# Substitutions in a minibinder against a bacterial nucleotidyltransferase domain

The target was a bacterial polymerase beta nucleotidyltransferase domain-containing protein. The site comprised its N-terminal tail, the short strand and helix start that follow, and a nearby loop.

Target sequence: MPEPSSSSASVRFLDRERVLASIQLAAAQAAQCSGVRAIYLFGSFAHGIPTPRSDADILVVIADDADREQARMCCLRAFESVPVPVDLFVWTESEVAGSLSSGRGLPATVLRQAIQLR

Starting 94-residue binder: MSAEDVERILRSRGLLSKDVRVFRKGDYIFIIRVLRGEPRLNRVLLAGEVFEVPLSPSDAEWLRRAVDALEMYVEEIDLMNEDGKLIIRLTPYQ

The two are predicted to dock like this:
Amino acid sequence: MPEPSSSSASVRFLDRERVLASIQLAAAQAAQCSGVRAIYLFGSFAHGIPTPRSDADILVVIADDADREQARMCCLRAFESVPVPVDLFVWTESEVAGSLSSGRGLPATVLRQAIQLR
Amino acid sequence: MSAEDVERILRSRGLLSKDVRVFRKGDYIFIIRVLRGEPRLNRVLLAGEVFEVPLSPSDAEWLRRAVDALEMYVEEIDLMNEDGKLIIRLTPYQ
């Protein structure tokens, strides 16, 4: 038997269902942002086993003529209520198409296993 | 610390059953408990901090007792619930 420590463990709890529900709600709100065409969840919340330390990974696809920074800020506001850190990635439709055709970049890497939220 | 040490600790507290599995994976030790009760939001004291957990009262009490038994032997306890299971990932001291 190992010796007990002088201090208690650090404890963290991930309520996956509550986090996923909040992500779905946030995505519905983000879909109202100007120029947003699609929203995907990828990473451990989509197809893995998230831990309490996991970020929620979100890919937002916007129209080619959309204002990228304005769309990003609008979507960030929508995701503020999600109770885990959110990594938000914003790509245009043309950029996504280029990634898929070349097999390089984030969309080519993640979209096969992503869950489309909007 | 080993998965057998964790099993011994749980057994000594009456917390080991056919619904509980313990195994090592990489640098972590996992405890997986099949959940039986209807989940509802309960408040439980874990390692000196109050948590709101979506577990039945009996599953929350099992968790309280398990953490009480283990908190002095590991550095971190990461708790997750998924698909009717409580997953506990223990980070042993190096």

The binder's fifth strand paired with target S10 to L14, its helices met the tail, and several side chains reached the target loop around P52. Each mutant was built on the best binder so far, called the working design. All structures and binding effects here were computed, not measured.

## The helices and the paired strand

The first mutant combined V to W at position 67 with E to K at position 76. Binder V67, in the second helix, had grazed target V11, while E76, in the fifth strand, had formed a salt bridge with target R53. Together, the substitutions compromised predicted affinity. No reliable complex emerged, but repulsion from R53 or crowding by tryptophan could have been responsible.

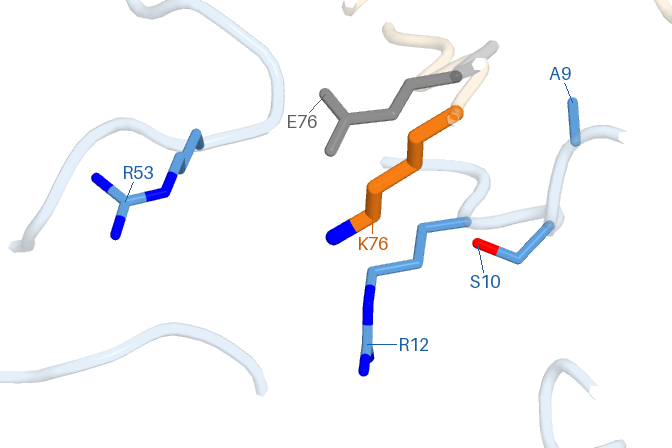
E to K at position 76 near target S10, R12 and R53, with the old side chain gray, the new one orange and target residues blue. Here and below, any dashes link polar atoms that lie close in one sampled model; the discussion ignores those that don't recur across predictions.

Next came I to E at position 9 and M to V at position 72, both in helices. I9 had touched target M1, and M72 had lain along target S6 to S8. This binder was predicted to perform about like the working design. E9 hardly reached M1, while V72 kept a backbone hydrogen bond to target S5 and shifted its packing to P4, suggesting an accommodating tail.

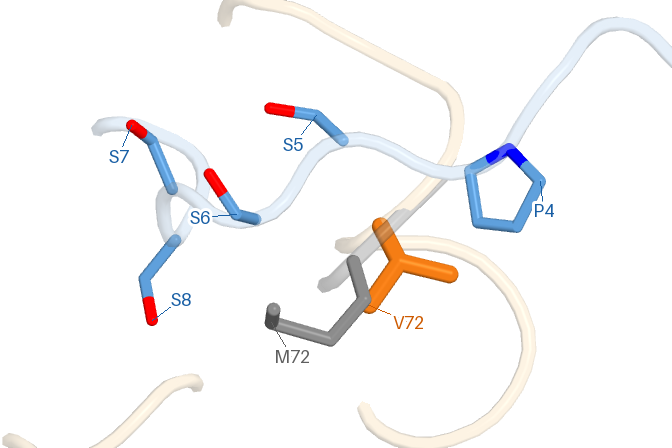
M to V at position 72 beside target P4 to S8.

The third mutant carried F to W at position 30, N to R at position 81 and E to M at position 82. F30 had lacked steady contact, N81 had skimmed target F13 to R16, and E82 had paired with R16. Predicted binding went up sharply, and this became the working design. R81 made backbone hydrogen bonds with target L14 and R16 and a salt bridge with D15, while M82 lay against target R16 and I49. Binder D83 took over the R16 salt bridge. Longer strand pairing and added nonpolar contact probably both contributed.

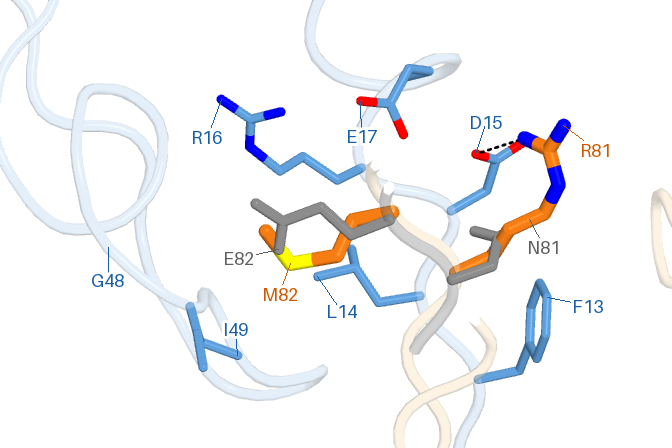
N to R at position 81 and E to M at position 82 near target D15, R16 and I49.

## The sheet facing the target's strand and loop

L to V at position 46 was paired with D to W at position 78. L46 had rested on target V11, and D78 on target P52. Predicted affinity was severely compromised, and the binder could not be placed reliably. Tryptophan may have been too bulky beside the target loop.

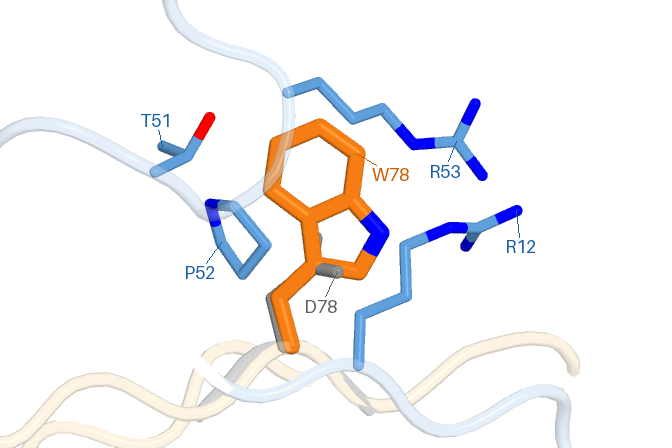
D to W at position 78, overlaid on the earlier design's pose, near target R12, P52 and R53.

Another mutant had L to F at position 46, D to E at position 78 and D to Y at position 83. The first two sites had touched target V11 and P52, and D83, in a loop, had bridged to target R16 near E17. It underperformed the working design in the prediction. F46 and E78 kept their partners, and Y83 hydrogen-bonded to target R16 and the G48 backbone. Losing the salt bridge, plus binder I77's contact with V11, may have outweighed those gains.

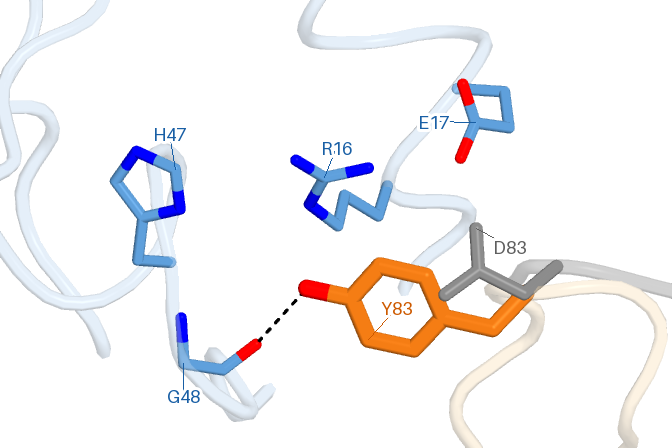
D to Y at position 83 near target R16, E17 and G48.

Then came E to P at position 75 and M to I at position 80. E75 had shared a backbone hydrogen bond with target S10, and M80 had contacted target L14, T51 and P52. Modelled binding went up, and both were kept. P75 preserved the bond, I80 touched L14 and P52, and binder R81 gained contact with target F13. Proline and a beta-branched residue plausibly steadied the strand for pairing.

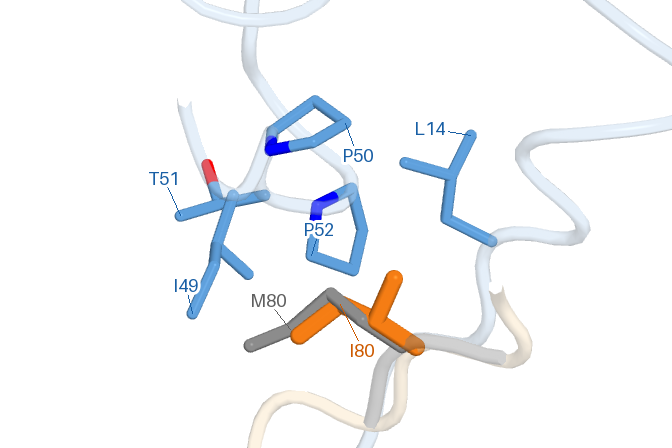
M to I at position 80 near target L14, T51 and P52.

The next substitutions were V to F at position 74, I to M at position 80 and R to T at position 81. V74 had brushed target A9, I80 had touched target L14 and P52, and R81's side chain had engaged target F13 and D15. Computed affinity suffered. F74 still scarcely reached A9, and M80 regained target T51. T81 kept the backbone bonds but lost the D15 salt bridge, one possible cost.

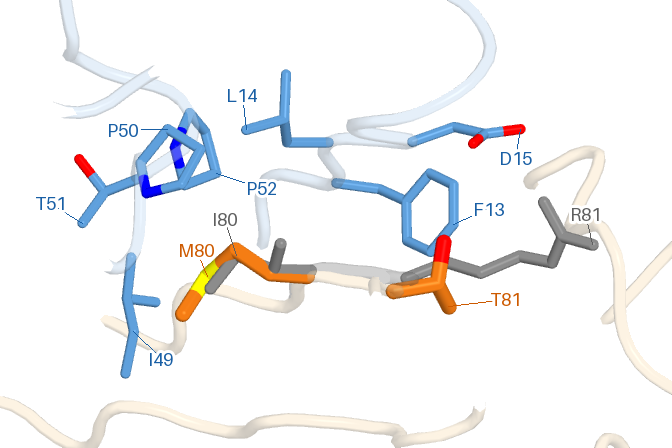
R to T at position 81 and I to M at position 80 near target F13, D15 and P52.

L to A at position 46 came with I to Y at position 87, replacing residues that had touched target V11 and I49, respectively. The mutant roughly matched the working design in predicted binding and was not kept. Y87 stayed on I49. A46 let go of V11, but binder A47 picked it up, perhaps compensating.

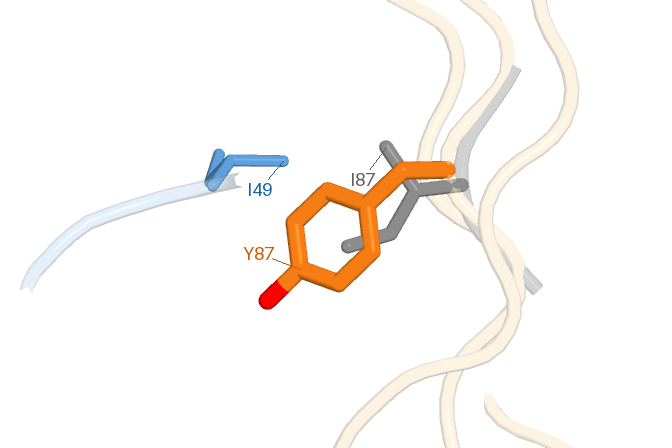
I to Y at position 87 beside target I49.

V to Y at position 53 and I to F at position 87 altered residues that had contacted target F13 and I49. Predicted binding went down. Both contacts persisted, but binder P54 came away from F13, so tyrosine may have crowded that patch.

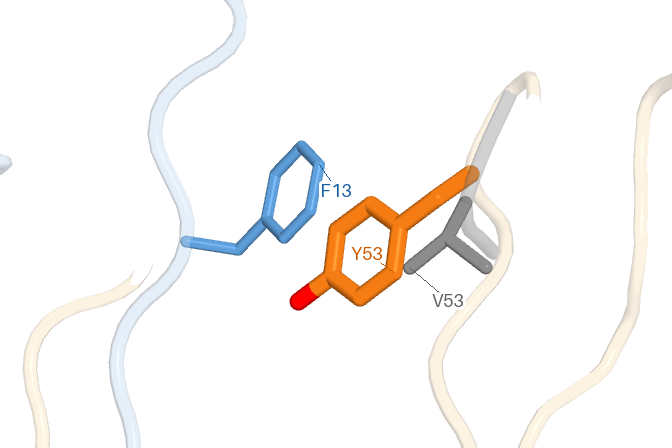
V to Y at position 53 beside target F13.

## The two ends of the interface

One mutant combined E to K at position 71, R to K at position 81 and D to A at position 83. E71 had touched target S8 and bonded to the A9 backbone. R81 had paired with target D15, and D83 with target R16, close to the acidic E17. Predicted affinity improved, and all three were carried forward. Both lysines kept the backbone bonds, and A83's backbone hydrogen-bonded to E17. Both salt bridges disappeared, so relieving repulsion from E17 may have mattered more.

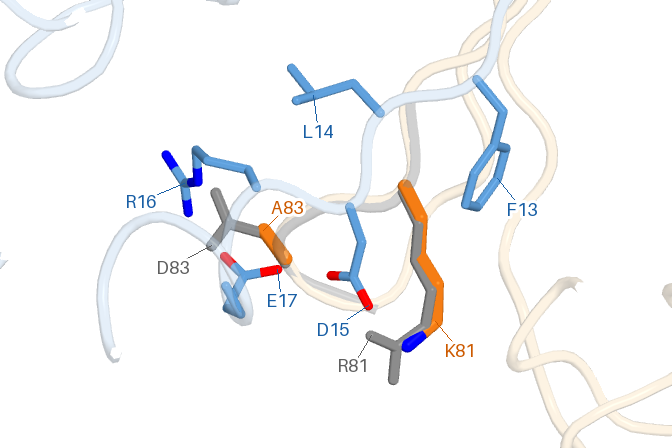
R to K at position 81 and D to A at position 83 near target D15, R16 and E17.

Next were D to G at position 5, K to H at position 71 and D to L at position 78. The old residues had met target P2, the A9 backbone and P52, respectively. This binder was predicted to underperform the working design. H71 added a hydrogen bond to target S8 and L78 reached target R12 and T51, but G5 lost P2, and binder W30 lost a contact it had acquired with target I49. Glycine may also have loosened the first helix.

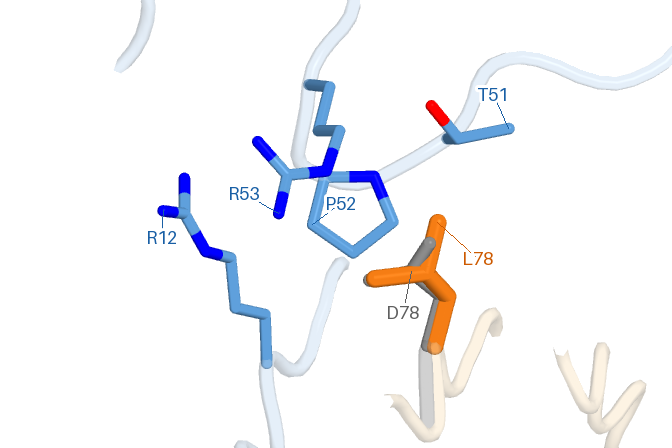
D to L at position 78 near target R12, T51 and P52.

D to Y at position 5 was combined with W to V at position 30 and P to R at position 54. These sites had touched target P2, I49 and F13, respectively. Computed binding fell. Y5 stayed on P2, but V30 and R54 found no steady partners, and other tail contacts lapsed. Reduced hydrophobic packing was a likely cause.

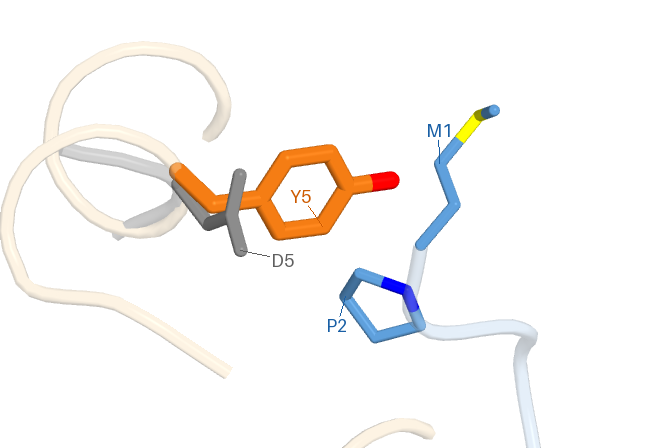
D to Y at position 5 beside target M1 and P2.

## Along the fifth strand

E to H at position 76 accompanied I to M at position 80. E76 had paired with target R53, and I80 by then lay against target I49 and P52. Predicted affinity was compromised. H76 traded the salt bridge for a hydrogen bond to target S10, while M80 touched target L14, T51 and P52 but missed I49. Either loss could have mattered, in line with earlier mutants at both positions.

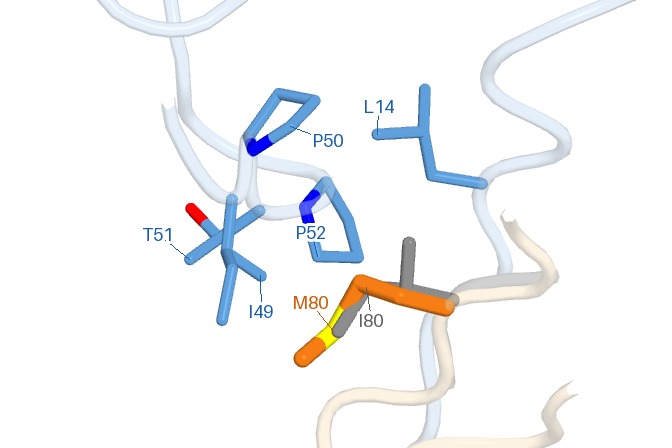
I to M at position 80 near target L14, I49 and P52.

Another combination was F to M at position 51, P to Y at position 75 and M to E at position 82. F51 had spanned target V11 to F13, P75 had bonded to target S10, and M82 had covered target R16 and I49. The mutant fell far below the working design in predicted binding. M51 reached only V11, Y75 kept the backbone bond, and E82 formed a salt bridge with R16 but left I49, as did binder I87. Charge pairing apparently could not replace the lost packing.

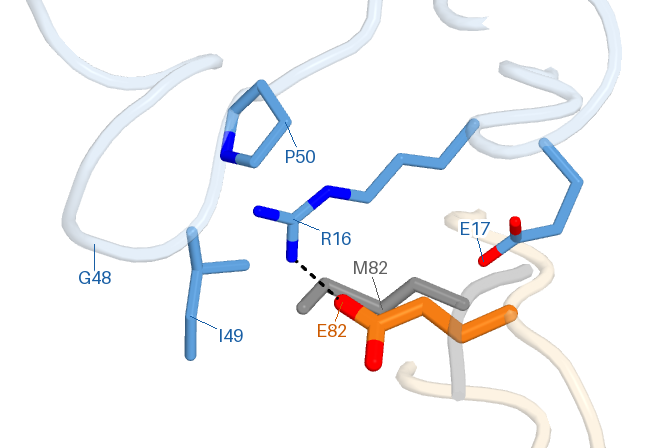
M to E at position 82 near target R16 and I49.

D to E at position 5 was tested with M to Y at position 82. D5 had touched target P2, and M82 target R16 and I49. Modelled binding dropped steeply. E5 retained P2, while Y82 hydrogen-bonded to R16 and lost I49. That loss was the likelier cause, although the substitutions were not separated.

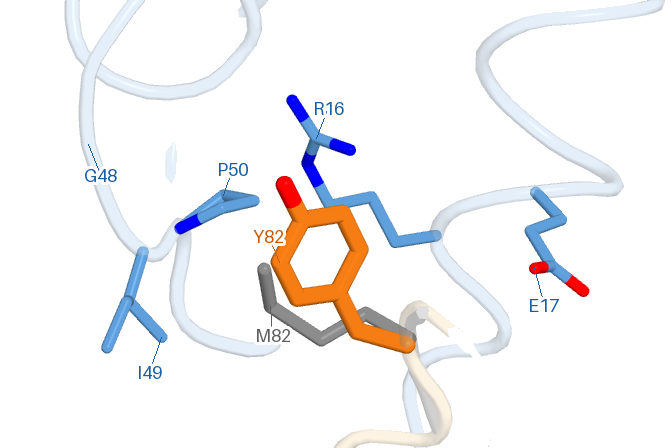
M to Y at position 82 near target R16 and I49.

V to Y at position 53 came with L to F at position 79 and K to Y at position 81. All three old residues had touched target F13, and L79 also V11. Predicted affinity was greatly compromised. The rings all contacted F13 and backbone pairing survived, but binder L46 and F51 lost V11, and W30 lost target I49. Crowding probably disturbed the fit, and removing a positive charge near target D15 may have added to the cost.

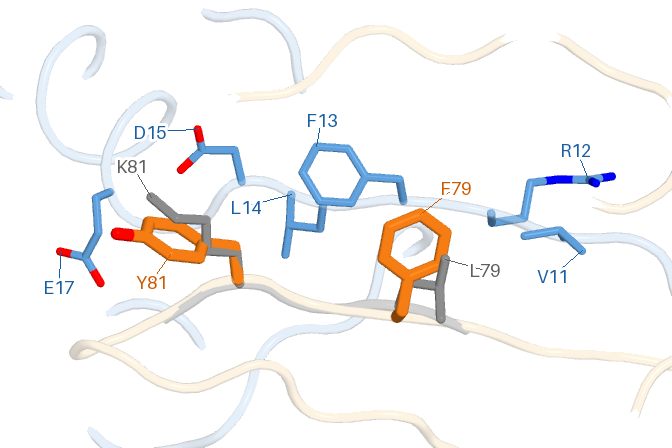
L to F at position 79 and K to Y at position 81 near target V11, F13 and D15.

## What this target wants from a binder

The best design was the tenth mutant, predicted to bind far better than the start. It carried W30, K71, P75, I80, K81, M82 and A83.

Final sequence: MSAEDVERILRSRGLLSKDVRVFRKGDYIWIIRVLRGEPRLNRVLLAGEVFEVPLSPSDAEWLRRAVDALKMYVPEIDLIKMAGKLIIRLTPYQ

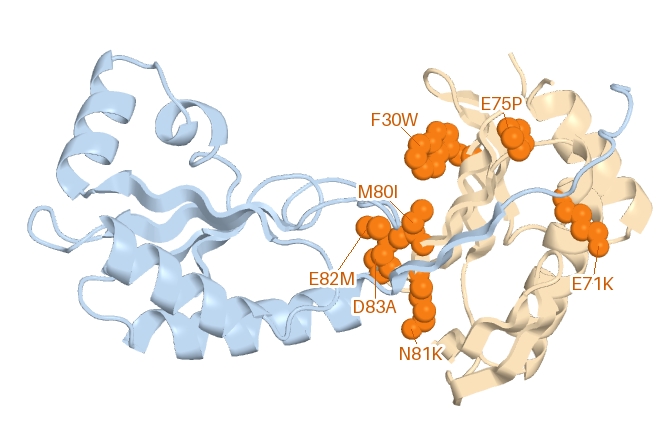
The final complex, with the target pale blue, the binder pale orange and side chains that differ from the start as orange spheres.

The predictions favored backbone pairing from binder positions 75, 77, 79 and 81 to target S10 through R16, with hydrophobic packing on either side. Binder F51, V53, P54 and L79 covered target F13, with F51 and L79 also reaching V11, while binder W30, I80, M82 and I87 surrounded target I49.

Along the strand, they favored proline at 75, glutamate at 76 facing target R53, a compact aspartate at 78, isoleucine at 80, a long basic residue at 81, methionine at 82 and a small neutral residue at 83. They disfavored extra aromatic bulk around target F13, larger residues at binder position 78, and trading contact with target I49 for polar bonds. Because every mutant carried several substitutions, these single-position preferences remain inferences.